A tryptophan set among phenylalanines and tyrosines is the most distinctive residue of this site on the target, a DUF4325 domain-containing protein from unclassified Methanosarcinaceae. The binder is a 65-residue minibinder with three helices. All structures and binding effects here are computed estimates, untested by experiment.

The target: MNKLNVRQIVNDGMGVMSTDGKKVYAEIKREIEKNGKAIVSFKDFEIVTGNFLNGIVWKFPEDFNGKNINDLIEFVDISDGNRKLICSALRDAELCYRYPKEYEEIMNQFWEEFY

The starting binder: MRSELEELVEKKRKKMNEAFEKSVKAEIEGKSEKEIKILISQGVDDENYARFLKKVKKEAKRLRQ

Modelled complex:
């Protein structure tokens, strides 16, 4: 059985912290390495934050550089809205992986302006 | 290439500002700590949570006066 249940992995009905997202990614990575693909179910797991989703996808570009996520991960039982949020988070992770120093410089200036 | 990064940072700035506004409103309204945590986590990472929460509480106190 290759179907990962997000609710079971997080042991909660919602994904708030990036540490919980990283738990999900660890299982995804293990499944891809073992079976070539991971199926990830968001059944009964609608409430997510950007922080949580970043935890899921942030390391994907580094660990699977040059691979298409659609070939390696299938997200099922997921709302269209949350699917779009995951896709957006992955695009952001890919940009930051590609330009890590430039991203860090811009974010440091951003934080200085905010504070 | 630079424009893509600037777009990403502007998107993050917008999300952070929205999280701040909503969290301040929730703090003024007396919402639960868990509800406020969810709102803050839409806009900042775990690392910045405590500092951001301090700013939220300071602004809520200012607006309540």
């Amino acid at each position: 059985m290759n179907k990962l249940n997000v609710r079971q992995i997080v042991n909660d009905g919602m994904g708030v912290m990036s540490t919980d997202g990283k738990k999900v990614y660890a299982e995804i990575k293990r499944e891809i390495e073992k079976n070539g693909k991971a199926i990830v179910s968001f059944k009964d797991f609608e409430i997510v934050t950007g922080n949580f989703l970043n935890g899921i996808v942030w390391k994907f570009p580094e660990d699977f550089n040059g691979k298409n996520i659609n070939d390696l991960i299938e997200f099922v039982d997921i709302s269209d809205g949350n699917r779009k949020l995951i896709c957006s988070a992955l695009r952001d992770a890919e940009l930051c992986y590609r330009y890590p120093k430039e991203y860090e410089e811009i974010m440091n200036q951003f934080w200085e302006e905010f504070y | 290439m630079r424009s893509e990064l600037e777009e990403l940072v502007e998107k993050k700035r917008k999300k952070m500002n929205e999280a701040f506004e909503k969290s301040v409103k929730a703090e003024i309204e007396g919402k639960s700590e868990k509800e406020i945590k969810i709102l803050i986590s839409q806009g900042v990472d775990d690392e910045n949570y405590a500092r951001f929460l301090k700013k939220v509480k300071k602004e809520a106190k200012r607006l309540r006066q």

Each design edits the binder and is compared with the incumbent, the best version so far.

## Lys11 and Gly43

Are Lys11→Arg and Gly43→Ala predicted to impair binding? In helix 1, Lys11 hydrogen-bonds to the target's Ser88 and forms a salt bridge with its Asp92. Gly43, in helix 2, has no steady contact.

No, predicted binding improves, and both edits stay. Arg11 keeps the bridge, though it loses Ser88 and nears the target's like-charged Arg91. Ala43 makes no steady contact but may stabilize its helix. Either edit could be responsible.

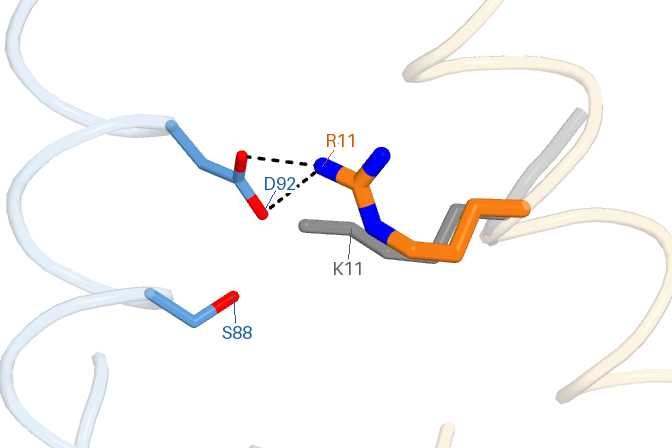
Lys11→Arg beside the target's Ser88 and Asp92, with the old side chain gray, the new one orange and target residues blue. The close-ups each come from a single predicted structure, whose polar contacts are dashed; the description keeps to bonds found in a majority of the models.

## Met16 and Phe52

Do Met16→Ile and Phe52→Val loosen the modeled hold? Met16, in helix 1, rests on the target's Phe110 and Trp111, and Phe52, in helix 3, on its Trp111 and Phe114.

Yes, the computed hold weakens. Both replacements keep those partners, but binder residues 41 and 42 lose backbone hydrogen bonds. Valine may be too small to stand in for a ring.

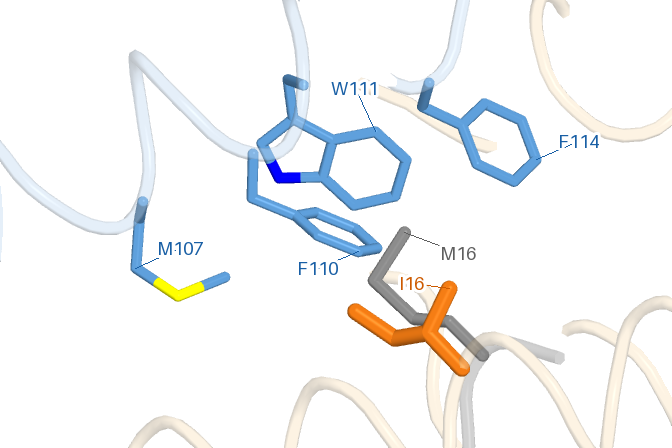
Met16→Ile with the target's Met107, Phe110, Trp111 and Phe114.

## Met1 and Val9

Does the binder bind better with Met1→Leu and Val9→Phe? The terminal Met1 touches the target's Tyr99, and Val9, in helix 1, its Ile106.

No, it is predicted to bind worse. Both contacts persist, but the binder's Leu5 leaves the target's Leu95. Perhaps the bulkier ring nudges the helix.

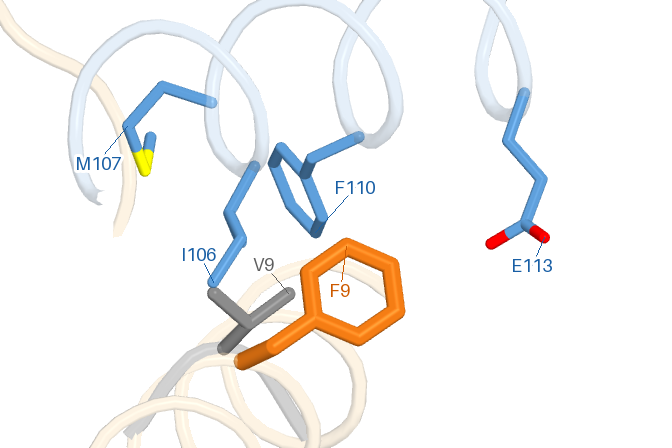
Val9→Phe with the target's Ile106, Met107, Phe110 and Glu113.

## Ile38

Is complex formation favored or disfavored by Ile38→Leu? This helix 2 residue lies against Met14 in a target loop.

Disfavored, in the model. Leu38 also reaches the target's Val16, while the binder's Ser41 loses it. The different branching may simply trade one contact for another.

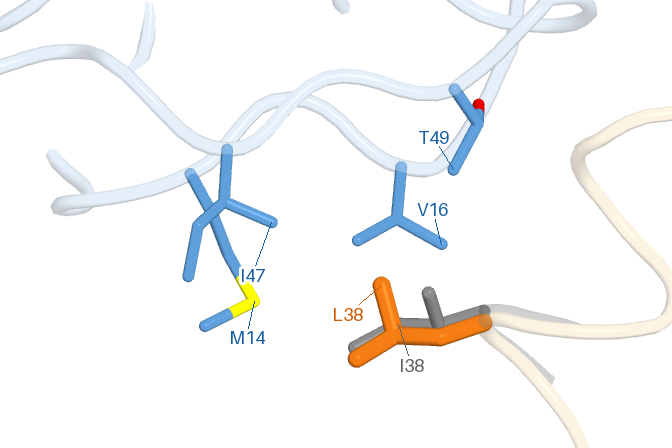
Ile38→Leu with the target's Met14, Val16, Ile47 and Thr49.

## Arg11 and Arg13

Should we expect Arg11→Asp and Arg13→Gly to boost binding? Arg11 pairs with the target's Asp92, and Arg13, also in helix 1, leans on its Phe110.

No, expect a decline. Asp11 has no steady partner and Gly13 only grazes Phe110, although the binder's Lys12 takes over the salt bridge. Charge repulsion, lost packing and a floppier helix could all contribute.

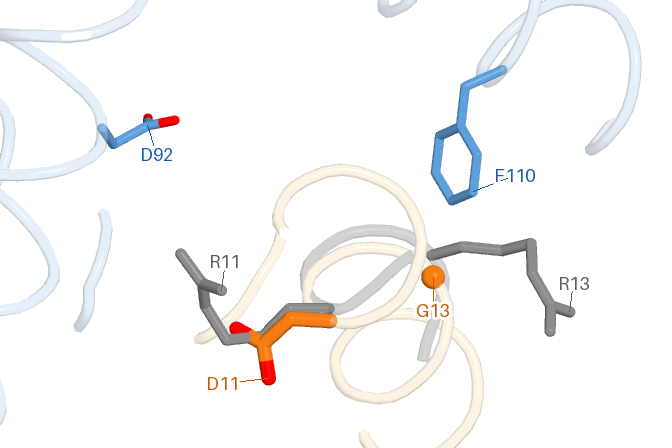
Arg11→Asp and Arg13→Gly with the target's Asp92 and Phe110.

## Met16

Does Met16→Ile alone help or hurt? The methionine still sits against the target's Phe110 and Trp111.

It helps predicted binding and joins the incumbent. Ile16 adds the target's Phe114, and the backbone of the binder's Asn48 gains a hydrogen bond to the target's Tyr115. A stiffer, branched hydrophobe seems to suit these rings. This also points to Phe52→Val as the liability in the earlier pair.

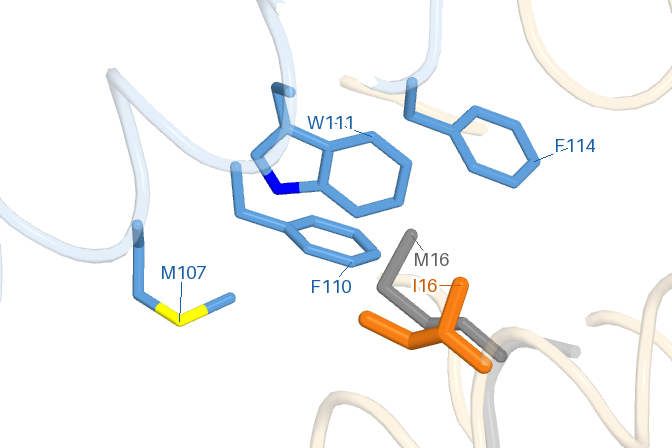
Met16→Ile against the target's Met107, Phe110, Trp111 and Phe114.

## Leu5 and Asp46

Do Leu5→Phe and Asp46→Glu impair binding? Leu5, in helix 1, contacts the target's Leu95, Glu102 and Tyr103. Asp46, in helix 3, touches the target's Met17 and hydrogen-bonds to its Ser18, Thr19 and Asn51.

Yes, modeled binding suffers. Phe5 adds the target's Tyr99, but Glu46 keeps just a hydrogen bond to Ser18 and a touch on Thr19. Its extra carbon probably overshoots the network.

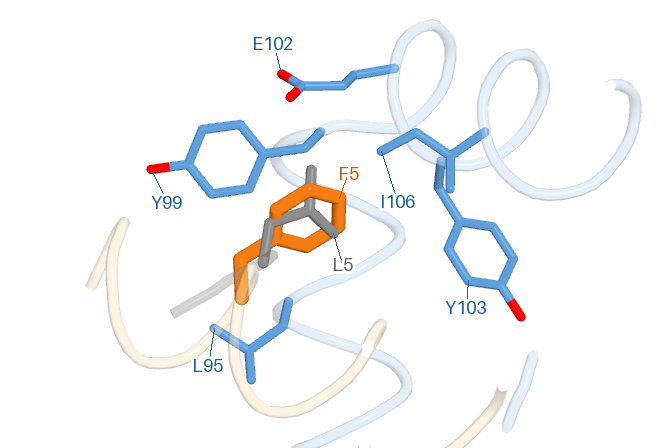
Leu5→Phe with the target's Leu95, Tyr99, Glu102, Tyr103 and Ile106.

## Val44 and Arg51

Do Val44→Ala and Arg51→Thr reduce the binder's hold? Val44, in a loop, packs against the target's Trp111, and its backbone bonds to the target's Asn51. The binder's Arg51, in helix 3, lies on the target's Tyr115.

Yes, the predicted hold falls sharply, and the binder cannot be placed reliably. Shortening both side chains may strip too much cover from those rings, but neither edit is isolated.

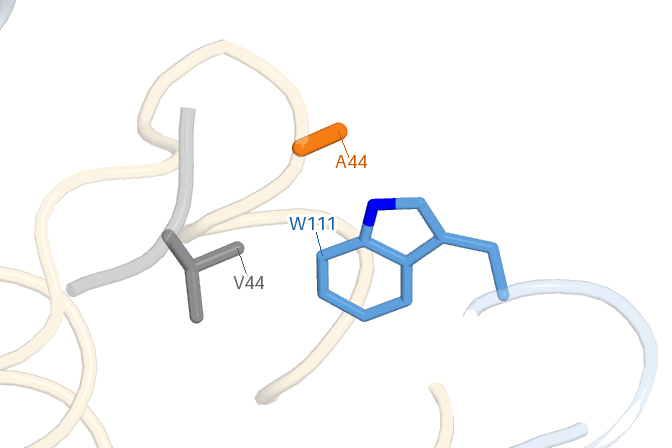
Val44→Ala near the target's Trp111, with the variant laid onto the earlier design's pose.

## Asn48 and Phe52

Is binding better with Asn48→Ala and Phe52→Tyr? Both helix 3 residues touch the target's Trp111. Asn48 also bonds through its backbone to the target's Tyr115, while Phe52 meets its Phe114.

No, the prediction is worse. Ala48 merely brushes Tyr115, and Tyr52 keeps only Phe114. Both lose the tryptophan, a plausible cause.

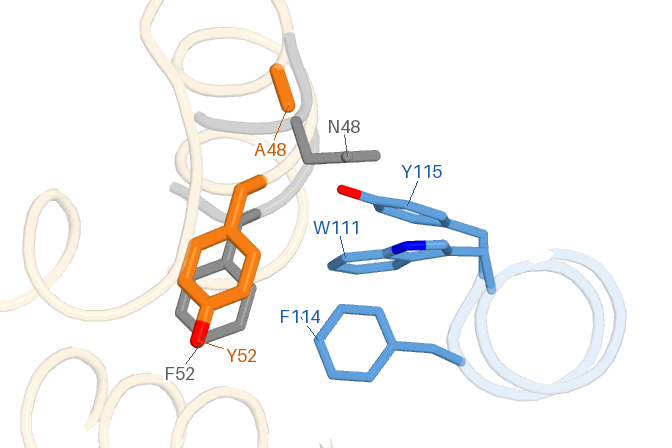
Asn48→Ala and Phe52→Tyr with the target's Trp111, Phe114 and Tyr115.

## Arg11 and Asp46

Do Arg11→Leu and Asp46→Glu favor or disfavor the complex? Arg11 bridges to the target's Asp92, and Asp46 bonds to its Ser18, Thr19 and Asn51.

The model disfavors it. Leu11 cannot form a salt bridge, and the binder's Lys12 again steps in. Glu46 once more loses the bonds to Thr19 and Asn51, suggesting that length matters there as well as charge.

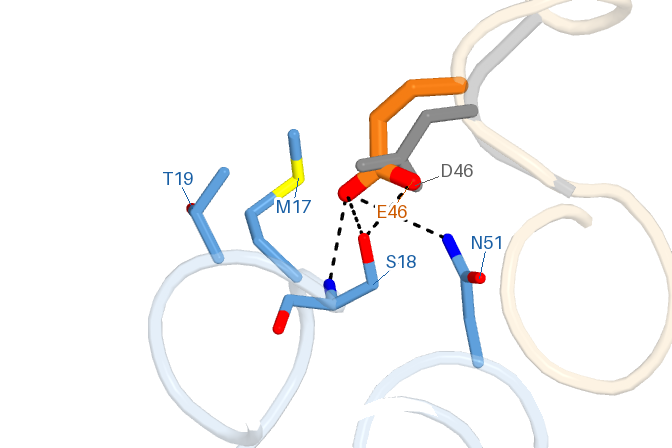
Asp46→Glu with the target's Met17, Ser18, Thr19 and Asn51.

## Arg13 and Phe20

Should we expect a boost from Arg13→Lys and Phe20→Tyr? These helix 1 residues rest on the target's Phe110 and Phe114, respectively.

Yes, a boost is predicted, and both edits carry forward. Lys13 and Tyr20 keep the same partners, so the contacts do not explain the gain.

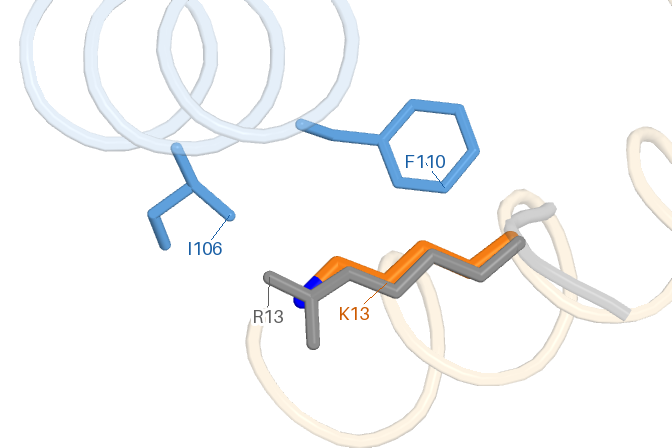
Arg13→Lys with the target's Ile106 and Phe110.

## Lys13 and Gln42

Do Lys13→Leu and Gln42→Leu help or hurt? Lys13 lies on the target's Phe110. Gln42, in helix 2, touches the target's Thr49 and hydrogen-bonds to its Gly50 backbone.

They hurt computed binding. Leu13 adds the target's Met107, but Leu42 cannot make the Gly50 bond, and the binder's Ser41 loses its backbone bond to the target's Asn51. The polar losses may outweigh the extra packing.

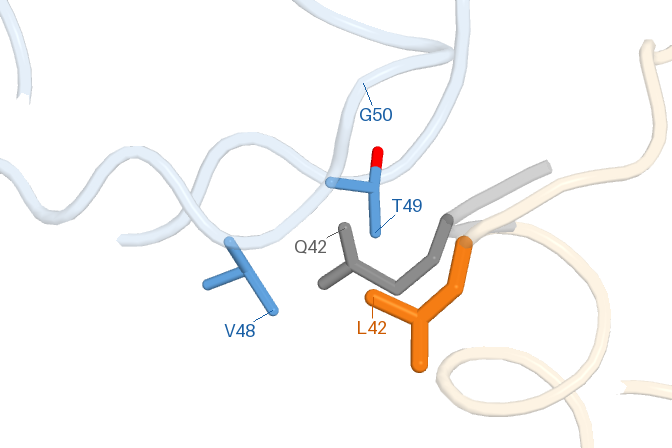
Gln42→Leu with the target's Val48, Thr49 and Gly50.

## Met1 and Gln42

Do Met1→Tyr and Gln42→Glu impair binding? Met1 now only skims the target's Tyr99, while Gln42 engages its Thr49 and Gly50.

Yes, predicted binding drops. The Tyr1 backbone bonds to Tyr99, and Glu42 keeps a bond to Gly50 but leaves Thr49. A charge may suit this spot less than a neutral amide, though Tyr1 could also be responsible.

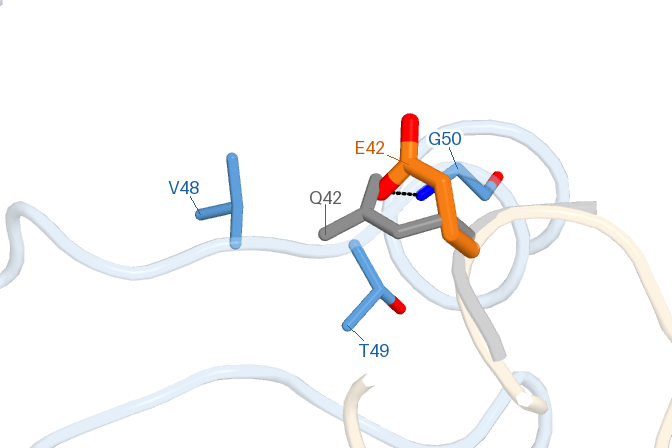
Gln42→Glu with the target's Val48, Thr49 and Gly50.

## Ile16 and Asp45

Is the hold reduced by Ile16→Glu and Asp45→His? Ile16 nestles against the target's Phe110 and Trp111, while Asp45, in a loop, hardly reaches its Asn51.

Yes, the modeled hold is far weaker. Glu16 hydrogen-bonds to the target's Trp111 and Tyr115. His45 settles on Trp111, while the binder's Val44 and Asn48 lose that ring. Burying a charge among aromatics probably costs more than the new bonds repay, and the histidine may displace its neighbors.

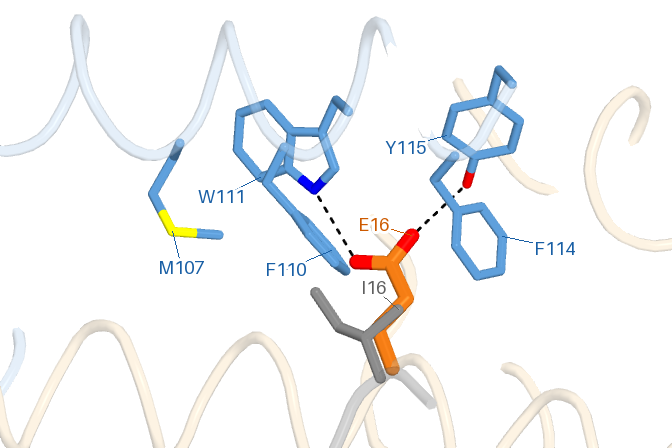
Ile16→Glu with the target's Met107, Phe110, Trp111, Phe114 and Tyr115.

## Ile16

Does the binder do better with Ile16→Thr? The isoleucine's partners are again the target's Phe110 and Trp111.

No, predicted binding is worse. Thr16 touches both and is branched too, but it is smaller and carries a hydroxyl. Hydrophobic bulk appears to matter along with shape.

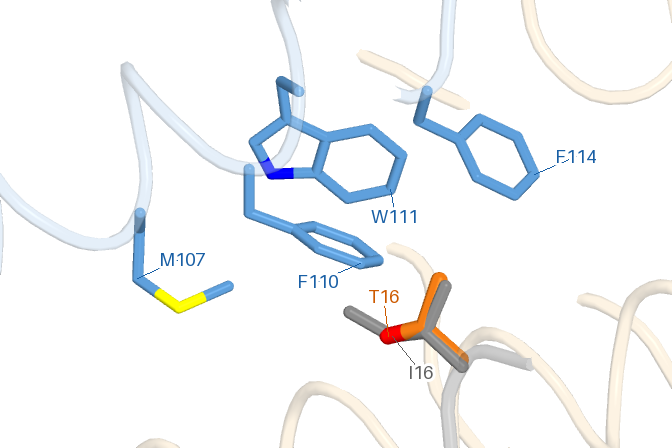
Ile16→Thr with the target's Met107, Phe110, Trp111 and Phe114.

## Leu5 and Ser41

Is the complex favored or disfavored by Leu5→Ile and Ser41→Asn? Leu5 contacts the target's Tyr99, Glu102 and Tyr103. Ser41, in helix 2, touches the target's Val16 and Thr49, and its backbone bonds to Thr49 and the target's Asn51.

Favored, by prediction, so both edits are kept. Ile5 swaps Glu102 for the target's Leu95 and Cys96, a more hydrophobic setting. Asn41 retains the serine's contacts and adds packing and a side-chain hydrogen bond to Asn51. Either or both could explain the gain.

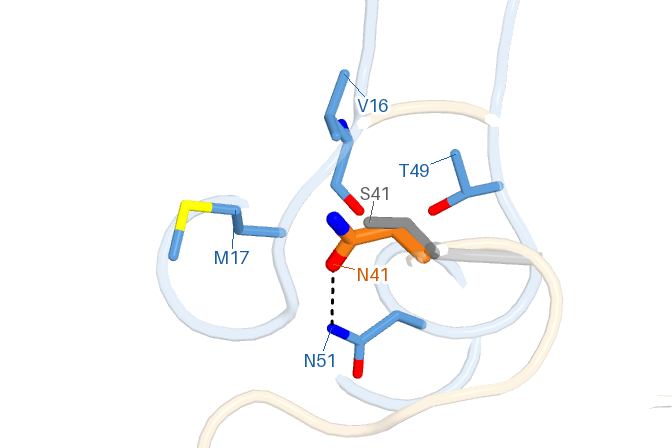
Ser41→Asn with the target's Val16, Met17, Thr49 and Asn51.

## What the target wants

That last design is the best overall, with a confidently modeled interface and far better predicted binding than the start. It carries Leu5→Ile, Lys11→Arg, Arg13→Lys, Met16→Ile, Phe20→Tyr, Ser41→Asn and Gly43→Ala.

Its sequence: MRSEIEELVERKKKKINEAYEKSVKAEIEGKSEKEIKILINQAVDDENYARFLKKVKKEAKRLRQ

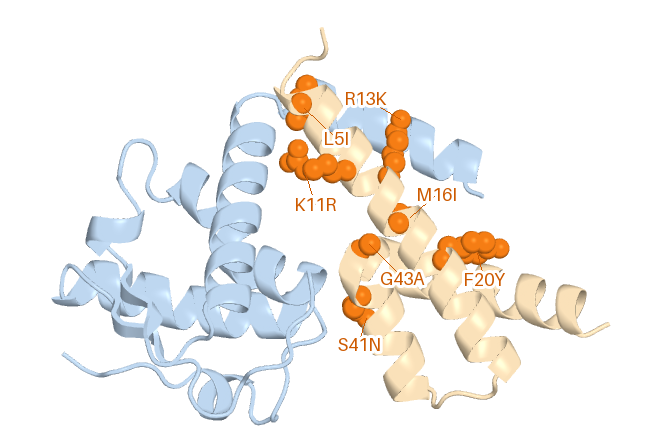
The final complex, with the target pale blue, the binder pale orange and side chains that differ from the start as orange spheres.

The predictions favor close packing on the target's Phe110, Trp111, Phe114 and Tyr115. The clearest preference is isoleucine at binder position 16, supported by Lys13, Tyr20, Val44, Asn48, Arg51 and Phe52. Earlier in helix 1, they favor aliphatic side chains at 5, 8 and 9 against the target's Leu95, Tyr103 and Ile106, and a positive charge at 11 facing its Asp92.

Around the target's Ser18, Thr49 and Asn51, they favor polar groups of the right length: Asn41, Gln42 and Asp46 on the binder, with Ile38 kept nearby.

They argue against polar residues at 16, leucine at 38, glutamate at 46 and trimming the side chains around the target's Trp111. Many of these preferences come from paired edits, so they are less certain than those at 16 and 38.